Designing a minibinder for a Clostridiaceae DNA primase

The target is a DNA primase from Clostridiaceae, or possibly one domain of it. Primases make the RNA primers that start DNA synthesis.

Target sequence: MTKYDMTAIRYLEPGFLPLARNRKSYICPNCGSGSGKNGSGMTSRDGEYWKCWSCGLSANKVELFRIQNSLNYEEACAGILKFYGIVPTPIGETSKKSAVWLSQEEADALAVTNTGMQINTPDGEKIVSFCGLYEQDPQLYCSLIIARAEEMTRKYQKLYRACGNRLAPYAAMVYDYLGDRFDDSAYQKMRRRLESKIQICDKLRVVYLKKQEWLANQNAQAGTMRTGRSQTK

Starting binder: SIEKYIEEFKELVENLNDEELLEKFLDSGDNVIKKLIVVLSLMYLDAKETSGEKIEQFIPKFEKVINKAEAQ

In silico complex, binder last:
């Protein structure tokens, strides 16, 4: 996990959150307090920790940024520094593998390895490195993961339907023929595994769509800050 | 022809992600045995993933079910 120096942002305003209606606090990213007539949103006594009295969330700005943008901790650290115009300088080992990291369950659900995937091209099968693709085109990397998650969702849903009601009578027959020592837990576990794979793929799709939005927003903000219209009016 | 059904079971287990092969077994008309083979294949794969069971260890259960189904 890459570590960043977060000292510079400790007391900055959480401008990545929308202002509440009272214009003195910020809308809570967990419950939405401060967006309407009631609720005071996020407030802070020390400028470092912010609290929502409606839902009880108490968090520093990194955690608020993480929740607002559906990021992991490392992504939130780098992203919030970029939001404030601070170059995210790693203080520990930086690994592009963490930006493309998949758990074993996620890799299994996508039918890929942790490091890459096979794709079919007109010229035959090719192996795409996740780290290599992310370095060249992070937006395309996210699109690849999203497309794969959608593909695997369709496959798992079709298998789940094929194995569902059409097989229930025959599962009952297997039980009967094996006697009372057999239970259908193996069959039902497989069906639940298909459901779990569908859920993992759907979560990955949502997470990676948000990563794409974050990357696009970060590029737009960097361009705005660097073009430097510093004068008001 | 239990030997034939064992070979079909082995083929299906190795190719359960093959939707066309799976549909051939599920769309086999009134062939109860082929549908039982699908159920047994799913159960074997669960045993393999849970405990590392080898297919040879599962064959006695497979034979018991198929022999009873043929006696019907």

The site is a helical surface running from target Lys155 to Lys197. The binder has 72 residues, so every higher number below belongs to the target. Each mutant is compared with the parent, the best design so far. All structures and binding outcomes are computed, not measured.

1. Q: Is L40K/M43F predicted to hold the target more firmly than the parent does? A: No, far less firmly. Binder Leu40 and Met43, in helix 3, both rest against target Val174 in the parent. The mutant has no reliable pose to inspect, though a charged lysine and a rigid ring may fit poorly there. The parent stays.

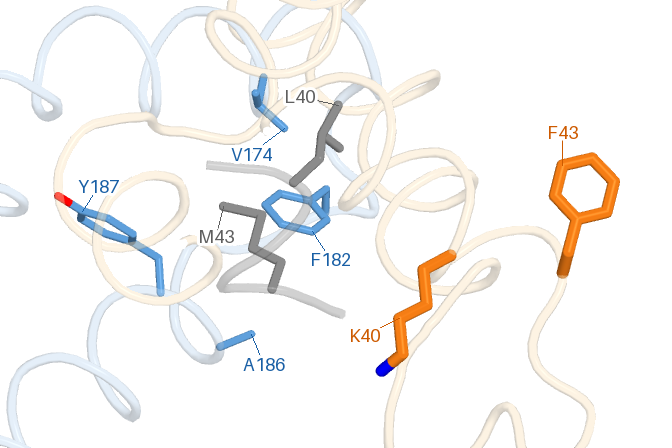
L40K/M43F overlaid on the parent's pose near target Val174 and Tyr187, with old side chains gray, new ones orange and target residues blue. The close-ups each come from a single predicted structure, whose polar contacts are dashed; the text counts only contacts that most of the models share.

2. Q: Is N17Y/V39Y likely to make the binder stickier? A: Yes, it is predicted to be stickier. Binder Asn17, in a loop, only grazes target Lys155, whereas Tyr17 lies against Tyr156 and Leu159, and neighboring Leu16 also reaches Leu159. In helix 3, Tyr39 keeps valine's contacts with Ala171 and Val174 but loses Leu167 and Tyr170. The added nonpolar contact may explain the gain. Both substitutions carry forward.

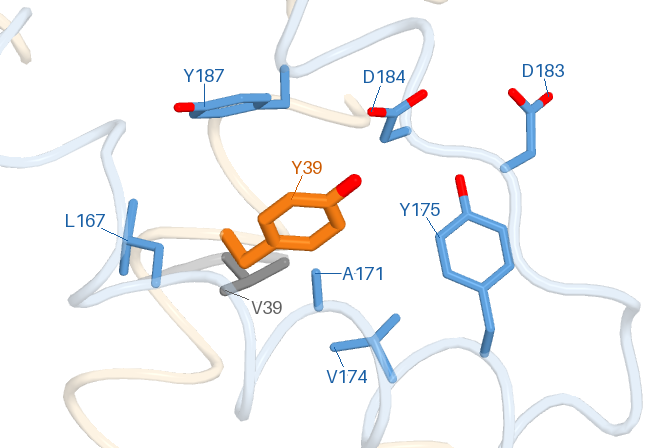
V39Y beside target Leu167, Ala171 and Val174.

3. Q: Does K35L/M43I/E49M tend to improve or spoil predicted binding? A: It spoils it badly. In helix 3, binder Leu35 touches target Tyr170 as lysine did, Ile43 leaves Val174 for Phe182 and Tyr187, and Met49 trades a salt bridge with Arg193 for contact with Met190. The pose shifts, pulling Leu16 and Tyr17 off the target, which may outweigh the new nonpolar contacts. The parent stays.

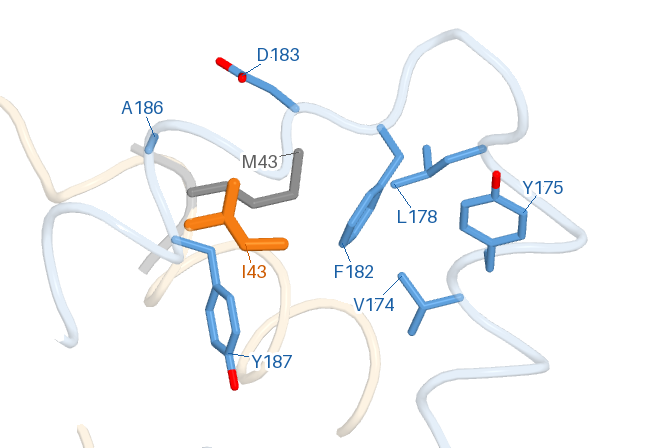
M43I among target Val174, Phe182 and Tyr187.

4. Q: Is the predicted effect of Y39V/M43E/D46F on affinity enhancing, neutral or detrimental? A: Neutral. Binder Val39 regains target Leu167 and Tyr170, while Glu43 leaves Val174 and hydrogen-bonds to Tyr175. Further along helix 3, Phe46 exchanges aspartate's salt bridges with Lys189 and Arg193 for contact with Met190, Arg193 and Leu194. Binder Asp27 and Glu49 lose salt bridges too, so gains and losses may cancel. The parent stays.

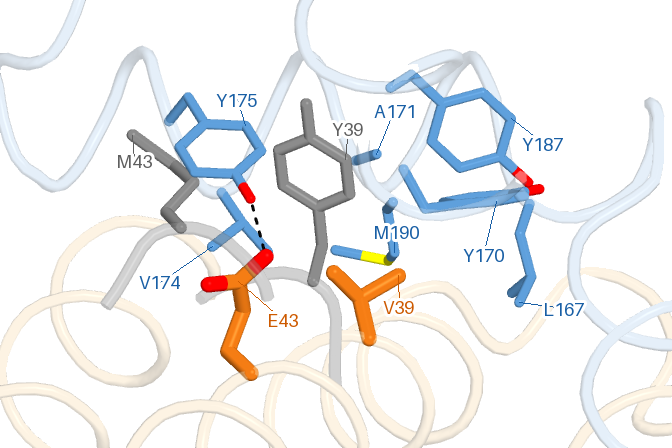
Y39V/M43E with target Leu167, Tyr170, Tyr175 and Met190.

5. Q: Does D18E/D46F leave the target more firmly bound in the model? A: No, far less firmly. In the parent, binder Asp18 in helix 2 has no lasting target contact, and Asp46 pairs with Lys189 and Arg193. No dependable pose emerges. Mutant 4 tolerated Phe46 in different company, so losing those pairs cannot be the whole explanation. The parent stays.

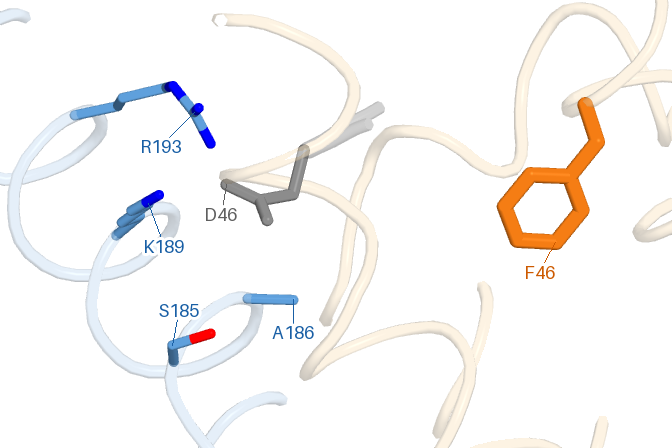
D46F overlaid on the parent's pose near target Lys189 and Arg193.

6. Q: Should we expect E19I/D46E/K61R to be stickier? A: No, predicted binding is about unchanged. In helix 2, binder Ile19 gives up a salt bridge with target Lys158 but still touches it and adds Leu159. Glu46 keeps the bridge to Arg193 and now merely touches Lys189 and Ala186. In helix 4, Arg61 meets Leu178 as lysine did. These look like even trades, and the parent stays.

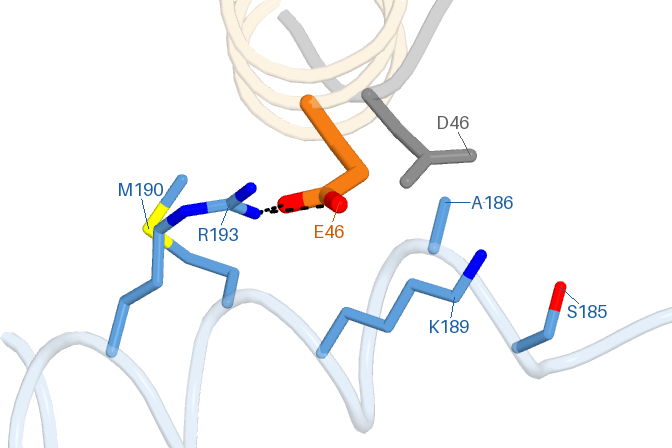
D46E beside target Ala186, Lys189 and Arg193.

7. Q: Does M43E/D46F/E70L improve or spoil modelled binding? A: It improves it. Binder Glu43 moves from target Val174 to Met190, and Phe46 replaces salt bridges with a ring against Met190, Arg193 and Leu194. Position 70, in helix 4, has no steady contact before or after. Covering nonpolar surface may outweigh a weakened hold on Tyr177 and Leu178, and Glu49's approach to the like-charged Asp108. However, the same pair at 43 and 46 gave no gain in mutant 4, so context seems to matter. All three carry forward.

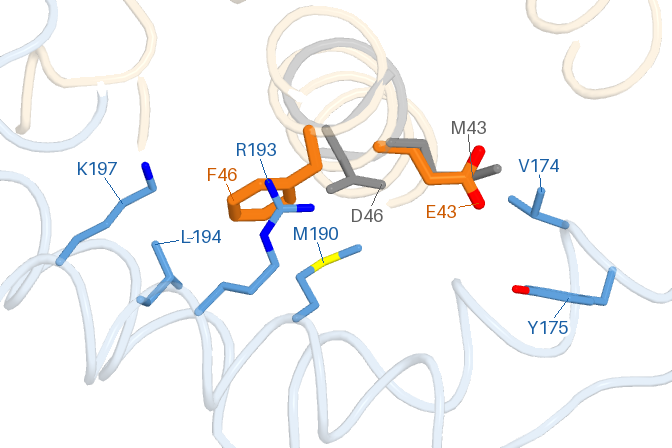
M43E/D46F near target Met190, Arg193 and Leu194, with the old binder overlaid on the new pose.

8. Q: How would you classify the predicted effect of Y17N/D18E/Y39V on affinity? A: Enhancing. Binder Asn17 gives up tyrosine's patch around target Tyr156. Glu18, unlike aspartate, reaches Met190 and forms a salt bridge with Arg193, while Val39 nestles among Leu167, Tyr170, Ala171 and Val174. The pose shifts, bringing Glu19 to Lys197 and Leu22 to Cys163. This reseating of helix 2 may explain why D18E and D46F now coexist well, unlike in mutant 5. All three carry forward, undoing mutant 2.

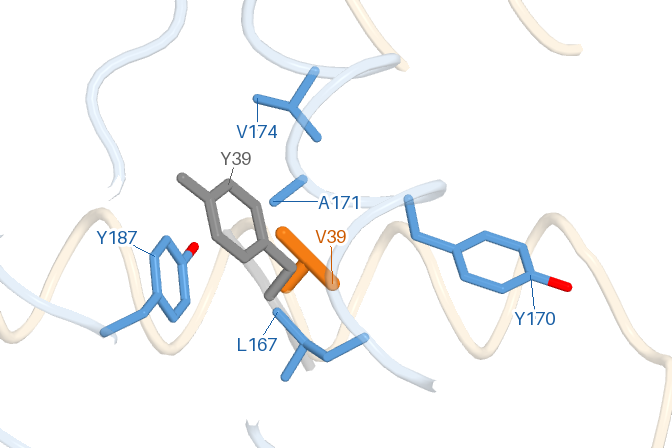
Y39V among target Leu167, Tyr170, Ala171 and Val174, with the old binder overlaid on the new pose.

9. Q: Is the target expected to be held more firmly with E18M/K35V/V39T? A: No, far less firmly. Binder Met18 still touches target Met190 but cannot form the salt bridge with Arg193. Val35 keeps lysine's contact with Tyr170, though Val32 and Leu36 lose theirs. Thr39 loses Leu167 and Val174, perhaps because its hydroxyl sits right in the nonpolar patch. The parent stays.

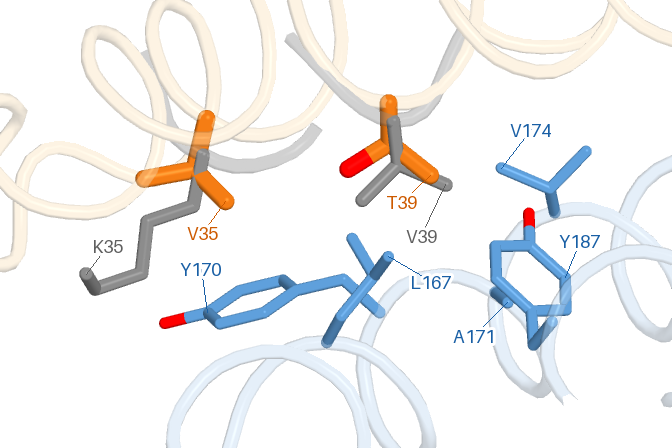
K35V/V39T beside target Leu167, Tyr170 and Val174.

10. Q: Is L22W/F46Y/E49K likely to be stickier? A: No, it is predicted to be much less sticky. In helix 2, binder Trp22 keeps target Cys163 and Met190 but swaps Leu159 for Leu167. Tyr46 retains Ala186 while losing phenylalanine's contacts with Tyr187 and Met190. Glu49 only brushed Lys189, and Lys49 brings positive charge near Arg193. Crowding and repulsion are both plausible causes. The parent stays.

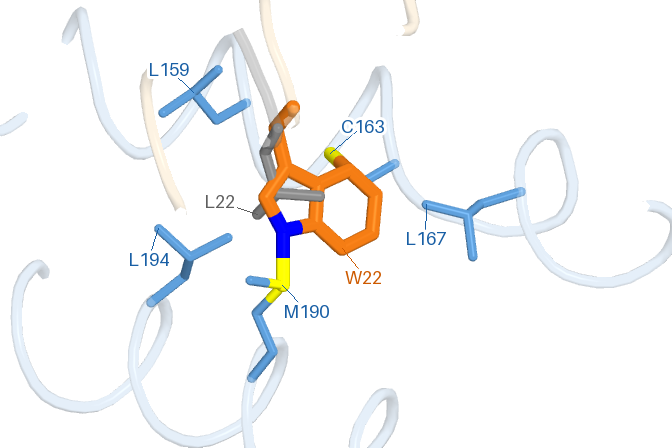
L22W among target Leu159, Cys163, Leu167 and Met190.

11. Q: Does E43F/F46Y/S51K tend to help or harm predicted binding? A: It harms it greatly. The parent's Glu43 hydrogen-bonds to target Tyr175 and Tyr187, which Phe43 cannot do as it settles against Ala171, Val174 and Tyr175. Tyr46 hydrogen-bonds to Ser185 but again leaves Tyr187 and Met190. Position 51 stays clear of the target. The lost contacts probably matter more than the new ones, and the parent stays.

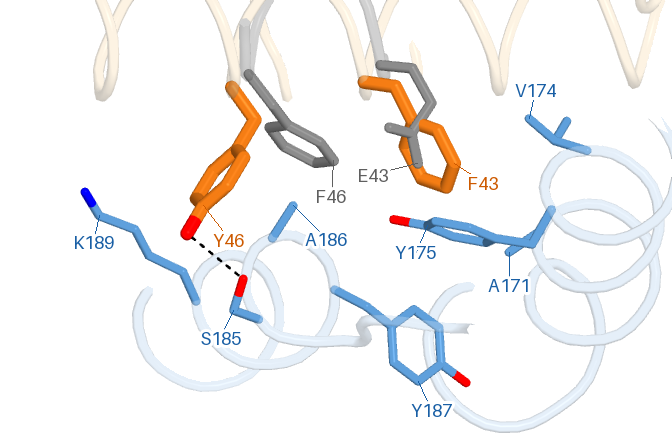
E43F/F46Y near target Tyr175, Ser185 and Tyr187.

12. Q: Is E19P/V65I predicted to be enhancing, neutral or detrimental? A: Strongly detrimental. Binder Glu19 touches target Leu159 and Leu194 and pairs with Lys197, whereas Pro19 only skims Lys158. In helix 4, Ile65 keeps valine's partners, Val174, Tyr177 and Leu178. The pose shifts, Glu18 loses Met190 and Arg193, and Leu22 loses Cys163, despite new salt bridges to Arg166. Proline may disturb the start of helix 2. The parent stays.

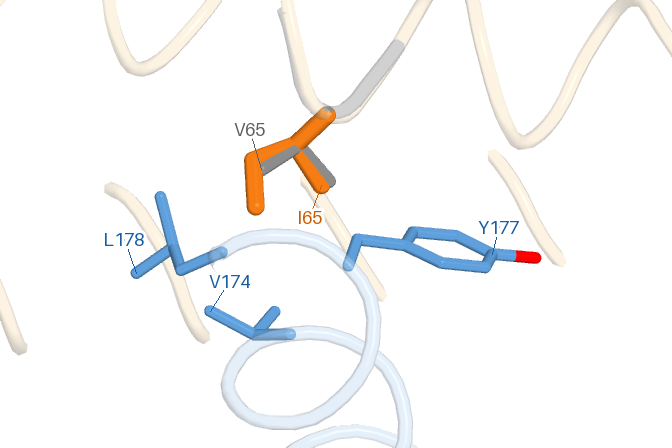
V65I beside target Val174, Tyr177 and Leu178, with the old binder overlaid on the new pose.

13. Q: Does the model have E18V/E19R/L36Q gripping the target more firmly? A: No, far less firmly. The substitutions remove the binder glutamates paired with target Arg193 and Lys197, and make polar the helix 3 leucine touching Tyr170 and Met173. Arg19 might also be repelled by those basic residues, but without a trustworthy pose this is conjecture. The parent stays.

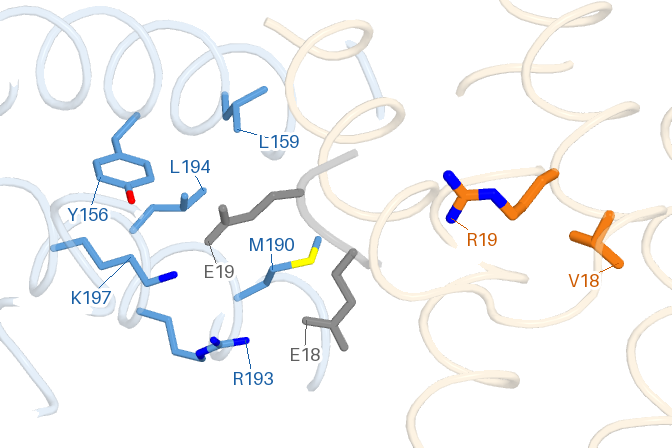
E18V/E19R overlaid on the parent's pose near target Arg193 and Lys197.

14. Q: Is E23A/F25Y/A69P expected to add stickiness? A: No, it is predicted to be less sticky. In helix 2, binder Ala23 forfeits a salt bridge with target Lys155. Tyr25 keeps phenylalanine's contacts with Arg166, Leu167 and Tyr170, adding a hydrogen bond to Arg166's backbone. Pro69, like alanine, hardly reaches Tyr177, but may distort helix 4, since Lys68 loses its hydrogen bond to Tyr177's backbone. The parent stays.

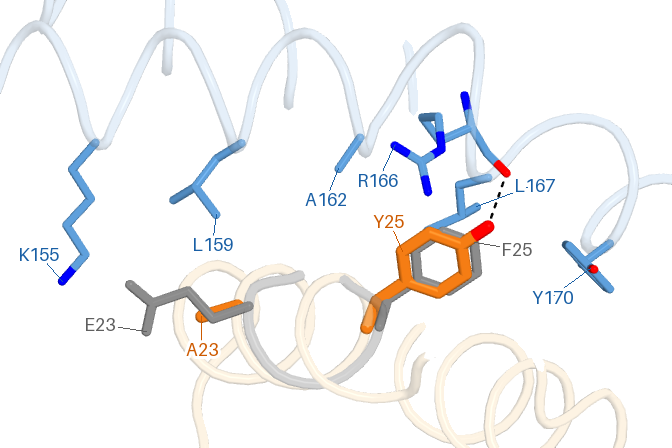
E23A/F25Y near target Lys155, Arg166 and Tyr170.

15. Q: Does E18A/V32M/K68E improve or spoil computed binding? A: It seems to do neither. Binder Ala18 keeps target Met190 without the Arg193 salt bridge. In helix 3, Met32 touches Tyr170 more lightly than valine did. Glu68 stays against Tyr177 but loses lysine's hydrogen bond. Neither polar link appears essential, which cautions against blaming mutant 9 on the lost bridge alone. The parent stays.

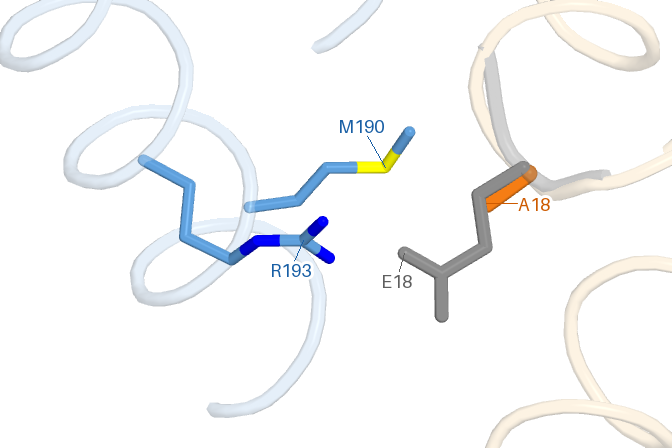
E18A beside target Met190 and Arg193.

The best design overall is mutant 8, which differs from the start by D18E/M43E/D46F/E70L. It is predicted to bind far better than the start, with a confidently modelled interface.

Final binder: SIEKYIEEFKELVENLNEEELLEKFLDSGDNVIKKLIVVLSLEYLFAKETSGEKIEQFIPKFEKVINKALAQ

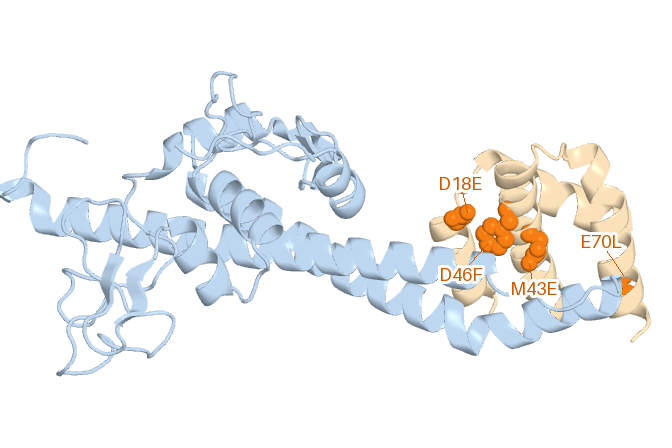
The final complex, with the target pale blue, the binder pale orange and side chains that differ from the start as orange spheres.

What does this target want? No substitution was tested alone, so the preferences are inferences. The predictions favor a nonpolar core, with binder Leu22 against target Leu159, Cys163 and Met190, and with Phe25, Leu36, Val39, Leu40 and Val65 covering the surface from Leu167 to Leu178. Position 39 accepts valine or tyrosine, depending on its company. They also favor Glu43, which can hydrogen-bond to Tyr175 and Tyr187, together with Phe46 against Ala186, Tyr187 and Met190. Around this core, binder Glu18, Glu19 and Glu23 complement target Arg193, Lys197 and Lys155, although the bridge from Glu18 appears dispensable.

The predictions argue against polar replacements for Leu36, Val39 or Leu40, tryptophan at 22, phenylalanine or isoleucine at 43, and tyrosine at 46. They also disfavor positive charge at 19 or 49, facing the target's basic residues, and proline in the contacting helices.